Researcher: The target is the T3SS negative regulator GrlR from an unclassified Nitrospira: MKIDGLWTIEFISTLHLVGSGVVVLNDKRLLGGDEGYYYSGHYDTENGQFSGTIDVTRYNLKSLSVLGDIGQYTLKLEGQVQDYQIEGTAWMESNPNRQLRIVGTKKAEL

The starting nanobody is: QVQLVESGGGLVQPGRSLRLSCAASGYTGIRYYGAWYRQAPGKQRELVASIWGRGVTEYADSVKGRFTISRDNGKNTVYLQMNSLKPEDTAVYYCNVGLLQYWGQGTQVTVSS

Predicted complex (target, then binder):
Amino acid sequence: MKIDGLWTIEFISTLHLVGSGVVVLNDKRLLGGDEGYYYSGHYDTENGQFSGTIDVTRYNLKSLSVLGDIGQYTLKLEGQVQDYQIEGTAWMESNPNRQLRIVGTKKAEL
Amino acid sequence: QVQLVESGGGLVQPGRSLRLSCAASGYTGIRYYGAWYRQAPGKQRELVASIWGRGVTEYADSVKGRFTISRDNGKNTVYLQMNSLKPEDTAVYYCNVGLLQYWGQGTQVTVSS
């Protein structure tokens, strides 16, 4: 199974806010964004499991995160990858009670 | 293929306890999110309890202090411990995992004298 590719993601936060975005996974780098924020980070995979650390930065001053009104934060990620799907959880490093449940779907190969 | 099997329901007297189990196969995402919902006759399905990937739990106000959600990742199972049961807890209880996409078949809990 090859995790590298273009993925769409959907997520729901512990604040019960819904969001979606797009990411590219390539050689342990994660880059992506949504309407208000861009993402930059790294991931590892092992035996179908996925983990990573992502910096999330606002670029659209009119946008709010599903994790609250904050302009930059770090997420830790854990998840599983099977076929063309990822499921997992993320949490703010600075406030671990702020969490996301995430589903991703691969849409294209690199 | 994902299968969720709920068990542990039944008929009990008020004040007693039940423990519901939701065993998953073909799906290991209960470690990232699991939830129990219930639906009484003539009512909408409502969230009872949820447990998130880093251990944050949520409970409906009507069950706080009486019910406890937990999970065992090694057994791929989500639990609901229901103490001090009341007649208004009577419902079909459903296990839910994923972003609302996987549901069990439901297990009946009936609390009556």

How does it sit?

Modeller: All structures and binding effects here are computed predictions, not laboratory measurements. Numbering runs sequentially along each chain, without an antibody scheme.

The nanobody lies mainly across the target's strands. In CDR1, Tyr27, Thr28 and Tyr33 hydrogen-bond to target Glu87, Gln80 and Arg101, respectively. In CDR2, Trp52 covers target Ser13, Thr14, Gln99 and Arg101, while Arg54 forms a salt bridge with target Glu78. CDR3 rests Leu99 against target Glu10, Ile12, Arg101 and Val103.

Researcher: What about Y32H with Y102L? Binder Tyr32 lies over target Gly79, Gln80 and Glu87 through Thr89, bonding to Gly79's backbone. Binder Tyr102 makes no lasting contact.

Modeller: Predicted affinity is higher, making this the working design. His32 hydrogen-bonds to target Gln80 and Thr89, and to the Glu87 and Thr89 backbones, though binder Thr28 loses its bond. The compact ring, with two nitrogens, probably suits this polar patch. Leu102 stays off the target, but neither mutation is tested alone.

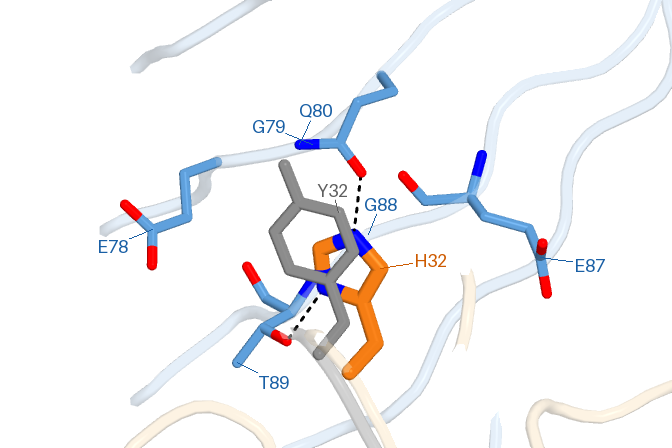
Y32H near target Gln80, Glu87 and Thr89, with the old side chain gray, the new orange and the target blue. In every panel, a dashed line is a polar contact in that particular model; a bond that most other predictions lack is treated as absent in the text.

Researcher: And R54F with G98H? Besides its salt bridge, Arg54 contacts target Thr89, Trp91 and Gln99; Gly98 grazes target Glu87 and Arg101.

Modeller: The pair is predicted to weaken binding greatly. No reliable pose emerges, so lost charge pairing and crowding at binder position 98 are only possible explanations.

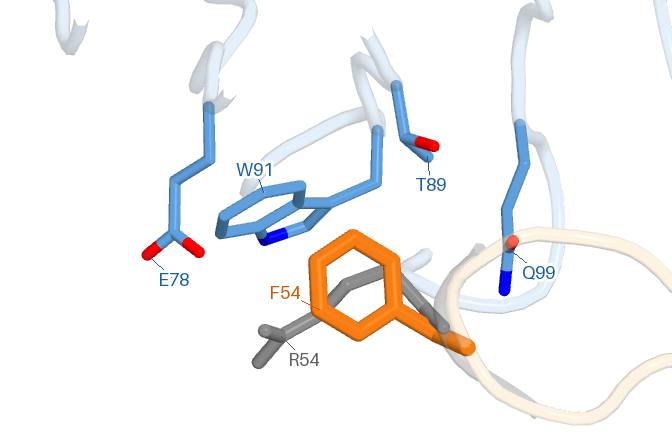
R54F beside target Glu78, Thr89, Trp91 and Gln99.

Researcher: Suppose that arginine changes through R54L, alongside G29I, whose glycine skims target Glu87?

Modeller: That is expected to reduce affinity. Leu54 retains target Trp91 and Gln99 but forfeits the salt bridge. Ile29 meets target Glu87, which loses its bond to binder Tyr27. Either loss could contribute.

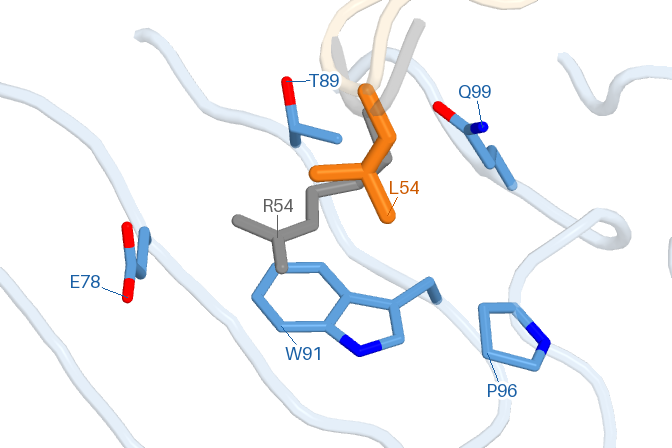
R54L near target Glu78, Trp91 and Gln99.

Researcher: How do Y33R and L99Y fare? Tyr33 bonds to target Arg101; Leu99 now touches target Ile12, Arg101, Ile102 and Val103.

Modeller: Predicted affinity is far lower, with no dependable pose. Arg33 may repel target Arg101, and tyrosine may fit the leucine's site poorly.

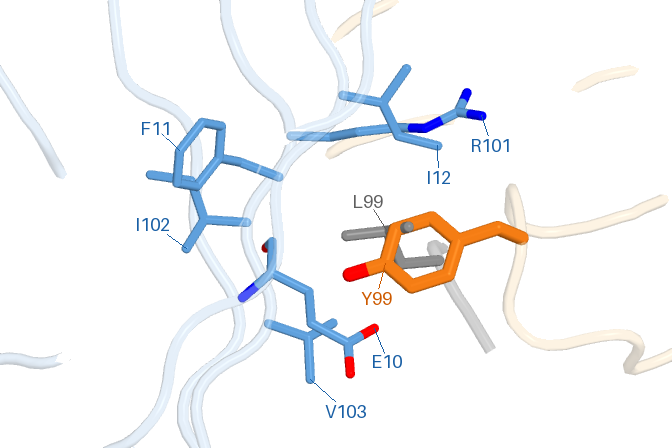
L99Y laid onto the earlier design's pose, near target Ile12, Arg101 and Val103.

Researcher: What of G53D with V56R? Gly53 brushes target Thr89 and Gln99; Val56 leans on target Asn97 and Gln99.

Modeller: They are predicted to destabilize the complex severely. The new contacts are uncertain, but binder position 53 may lack room for a side chain.

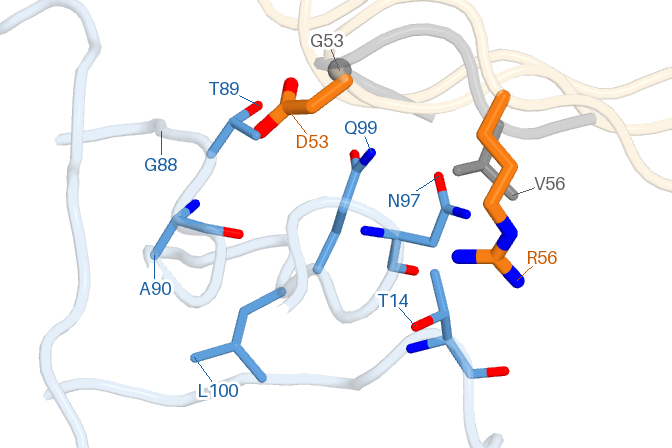
V56R and G53D laid onto the earlier design's pose, near target Thr89, Asn97 and Gln99.

Researcher: Consider R54V and L99M, changing the partners of target Glu78 and of the Ile12 and Val103 patch.

Modeller: This mutant is expected to enhance affinity and becomes the working design. Val54 keeps target Trp91 and Gln99 without the salt bridge. Met99 preserves leucine's contacts, adding target Glu10 and a backbone hydrogen bond to target Glu87. Its flexible chain plausibly fits well enough to offset the lost bridge.

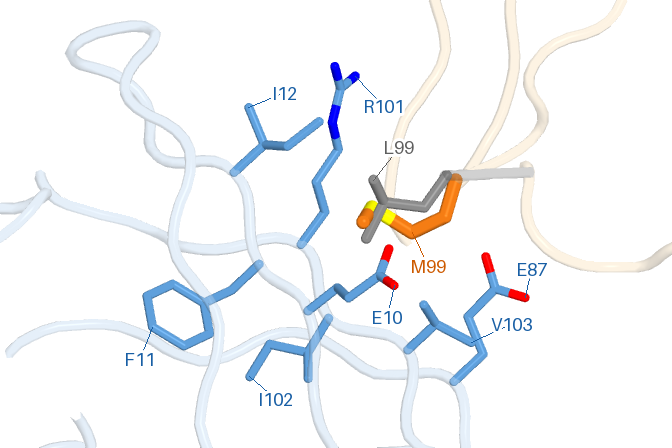
L99M among target Glu10, Ile12, Glu87, Arg101 and Val103.

Researcher: And H32T with G53L? His32 holds its polar network, and Gly53's backbone now bonds to target Gln99.

Modeller: Predicted affinity is much lower, and the placement is unresolved. Threonine may fall short of histidine's partners, while leucine may crowd the interface.

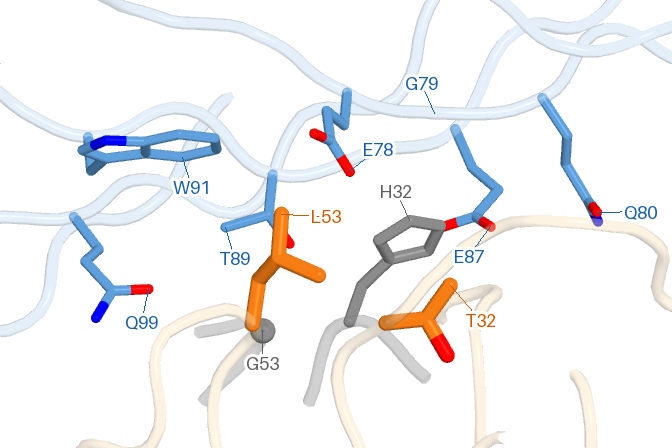
H32T and G53L near target Gln80, Glu87, Thr89 and Gln99.

Researcher: What happens with Y27W and R31I? Tyr27 bonds to target Glu87; Arg31 lightly touches target Gln80 and Thr89.

Modeller: They are expected to reduce affinity sharply. Losing tyrosine's hydroxyl could matter, but there is no trustworthy pose to explain the result.

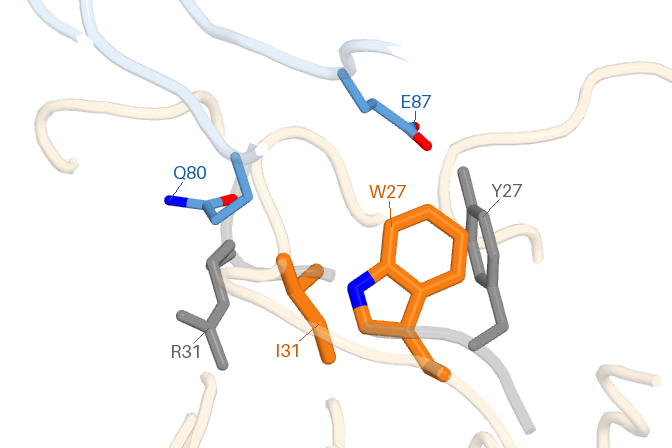
Y27W and R31I laid onto the earlier design's pose, beside target Gln80 and Glu87.

Researcher: How about V54R with L100R? Val54 rests on target Trp91 and Gln99; binder Leu100 has no regular partner.

Modeller: The combination is predicted to strengthen binding and is carried forward as the working design. Arg54 regains target Glu78 and Thr89, although binder Gly53 loses its backbone bond. Arg100 only grazes target Gln85, so the restored salt bridge is a plausible, though unisolated, cause.

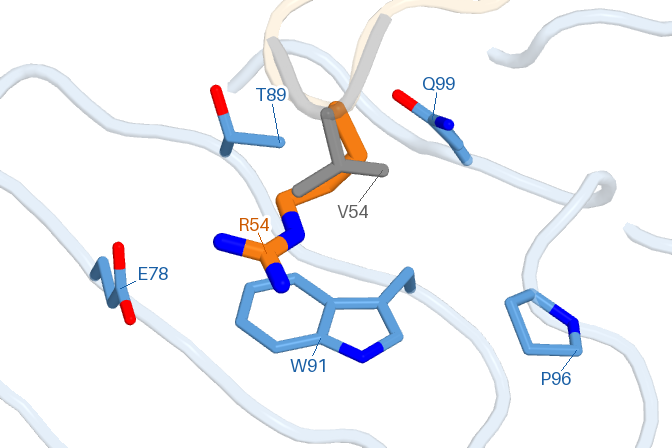
V54R beside target Glu78, Thr89, Trp91 and Gln99.

Researcher: Take H32F and M99L. His32 bonds to target Gln80, Glu87 and Thr89; Met99 spans target Glu10, Ile12, Glu87, Arg101 and Val103.

Modeller: Predicted affinity is lower. Phe32 fills the site without histidine's hydrogen bonds, and Leu99 lets go of target Glu87. New bonds from binder Thr28 and Arg31 apparently cannot compensate.

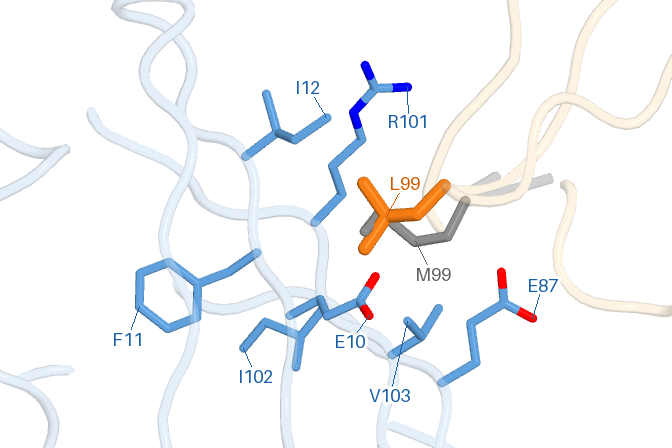
M99L among target Glu10, Ile12, Glu87 and Val103.

Researcher: What about H32S with G53Q, replacing that histidine and the glycine skirting target Thr89 and Gln99?

Modeller: Binding is predicted to weaken drastically, with no settled pose. Lost polar contacts and crowding are again candidates.

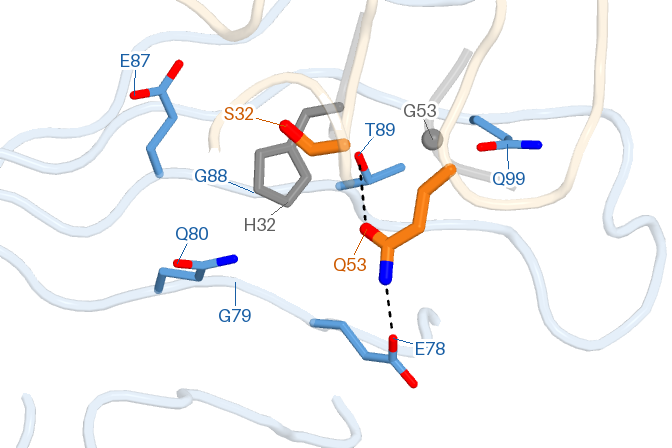
H32S and G53Q near target Gln80, Glu87, Thr89 and Gln99.

Researcher: And H32S paired with R100T, where arginine just reaches target Gln85?

Modeller: This is predicted to destabilize the complex. Ser32 touches target Gly88 and Thr89 without hydrogen bonds, Thr100 brushes target Glu87, and binder Tyr33 loses its bond. Serine seems too short, and the steeper decline with G53Q suggests that glycine matters too.

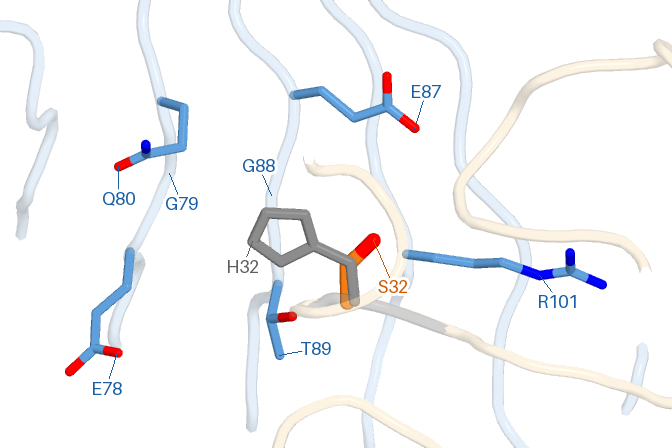
H32S beside target Gln80, Glu87, Gly88 and Thr89.

Researcher: What do G53H and G98E do? Gly53 sits lightly against target Thr89 and Gln99, Gly98 against target Glu87 and Arg101.

Modeller: Expected affinity is far lower, without a credible pose. Both sites may be cramped, and glutamate could repel target Glu87.

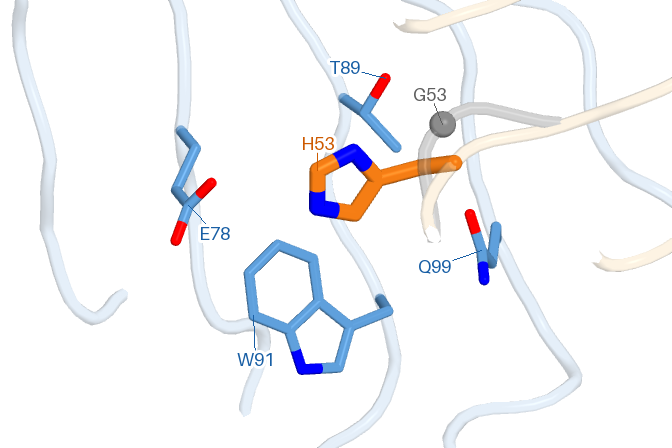
G53H near target Glu78, Thr89, Trp91 and Gln99.

Researcher: And R31V with Y33I? Arg31 skims target Gln80 and Thr89; Tyr33 lies against target Arg101 and bonds to it.

Modeller: They are predicted to weaken binding substantially. The geometry is uncertain, but isoleucine lacks the ring and hydroxyl that probably suit the target's arginine.

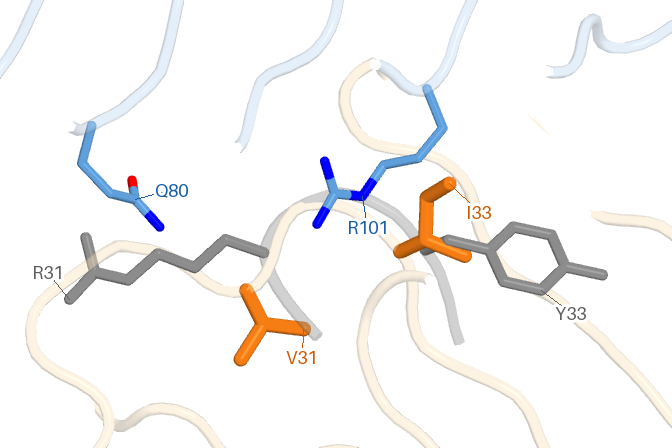
Y33I and R31V with target Gln80 and Arg101.

Researcher: Suppose R31G accompanies H32F, altering both the glancing contact and the hydrogen bonds at target Gln80 and Thr89?

Modeller: That mutant has lower predicted affinity. Gly31 makes no persistent contact, and Phe32 covers target Gly79, Gln80 and Glu87 through Thr89 without bonding. Binder Tyr33 also loses its bond. Although binder Thr28 and Gly53 gain bonds, packing seems a poor substitute for histidine's network.

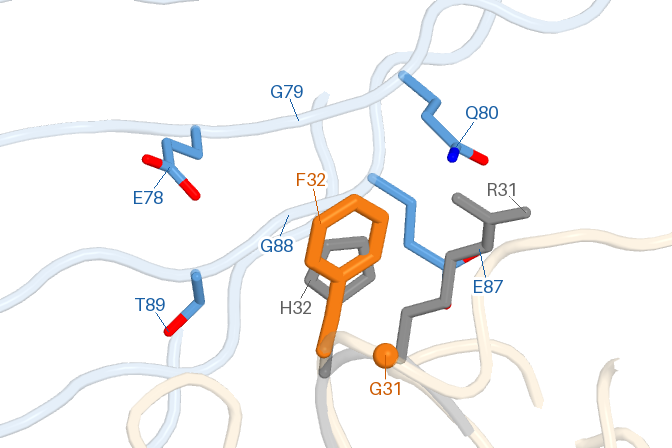
H32F and R31G near target Gly79, Gln80, Glu87 and Thr89.

Researcher: How about G55H with G98N? Gly55 scarcely meets target Gln99, and Gly98 borders target Glu87 and Arg101.

Modeller: They are expected to reduce affinity greatly. His55 finds no stable partner. Asn98 gains a backbone bond to target Arg101, but binder Tyr33 loses its bond there and Met99 loses target Glu87. A side chain at 98 may disturb its neighbours.

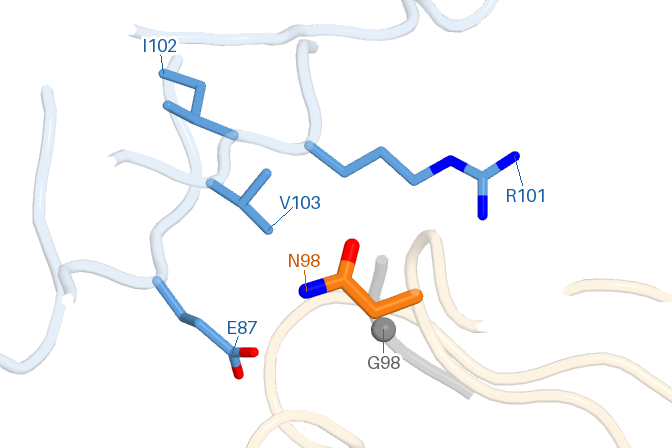
G98N beside target Glu87, Arg101, Ile102 and Val103.

Researcher: What about Y33Q and G98K, at those same two positions beside target Arg101?

Modeller: The pair is predicted to destabilize the complex. Gln33 touches Arg101 without bonding, while Lys98's backbone and binder Tyr27 bond to it. Met99 again loses target Glu87, supporting the idea that filling position 98 has a cost.

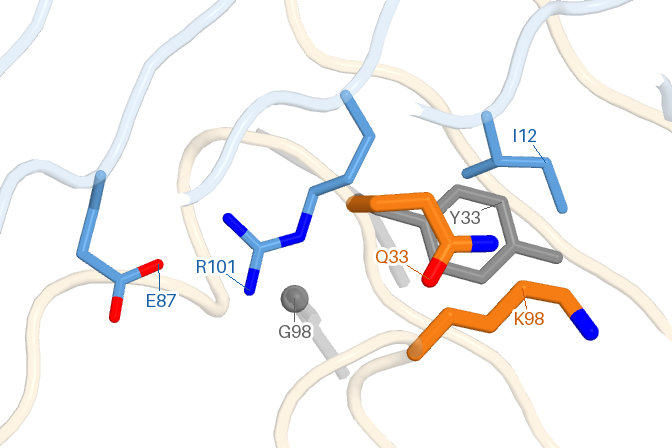
Y33Q and G98K near target Ile12, Glu87 and Arg101.

Researcher: And H32Y with M99I, replacing two residues that hydrogen-bond to target Glu87?

Modeller: Predicted affinity is much lower. Tyr32 packs without hydrogen bonds, and Ile99 keeps only target Ile12 and Val103. Branching near the backbone may deny isoleucine methionine's reach, compounding the polar losses.

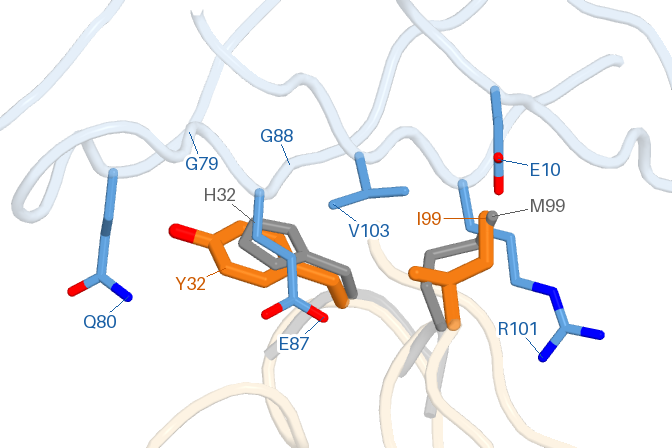
H32Y and M99I with target Glu10, Gln80, Glu87, Arg101 and Val103.

Researcher: What of E58I with M99N? Glu58 hydrogen-bonds to target His16, and Met99 covers the patch around target Ile12.

Modeller: These mutations are predicted to weaken binding. Ile58 trades that bond for contact with target Thr14, Asn99 disengages, and binder Tyr27 and Tyr33 lose their original bonds. Asparagine is probably too short and polar for this patch.

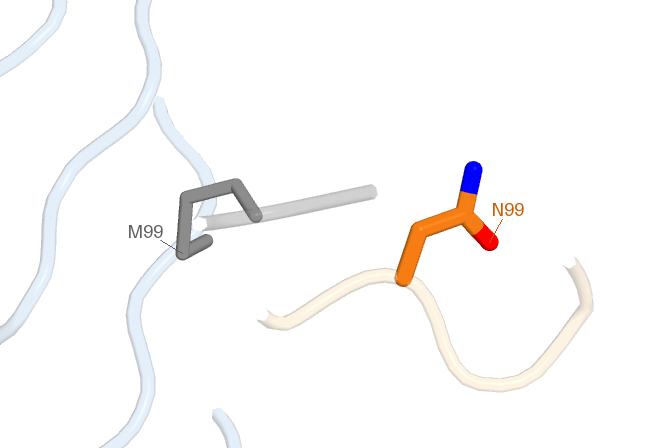
M99N, with the old binder laid onto the new pose and no target residue close enough to draw.

Researcher: Which design comes out best overall?

Modeller: The one carrying Y32H, L99M, L100R and Y102L, with a confidently modelled interface and far higher predicted affinity than the start: QVQLVESGGGLVQPGRSLRLSCAASGYTGIRHYGAWYRQAPGKQRELVASIWGRGVTEYADSVKGRFTISRDNGKNTVYLQMNSLKPEDTAVYYCNVGMRQLWGQGTQVTVSS

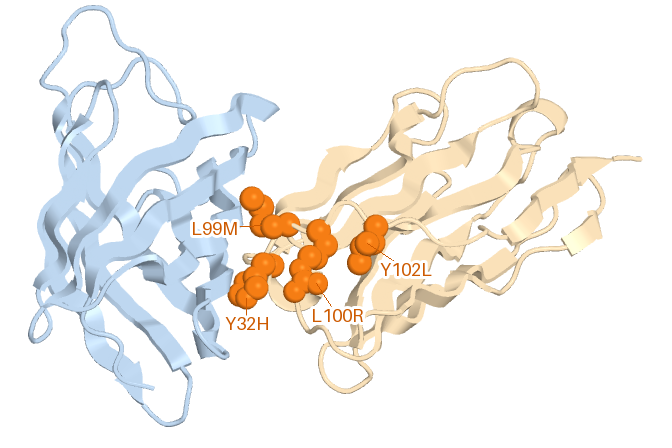
The final complex, with the target pale blue, the binder pale orange and side chains differing from the start as orange spheres.

Researcher: So what does this target want from a binder?

Modeller: The predictions favor histidine at 32, bonding to target Gln80, Glu87 and Thr89; flexible, hydrophobic methionine at 99, reaching from target Ile12 and Val103 to Glu87; and positively charged arginine at 54, facing target Glu78. They also favor keeping the hydrogen-bonding tyrosines at 27 and 33. Binder Trp52, never varied, and Val56 supply packing, while Glu58 bonds to target His16.

They disfavor side chains replacing binder Gly53 or Gly98, residues at 32 that merely pack, and shorter, polar or aromatic replacements at 99. Because the mutations come in pairs, these individual preferences remain inferences.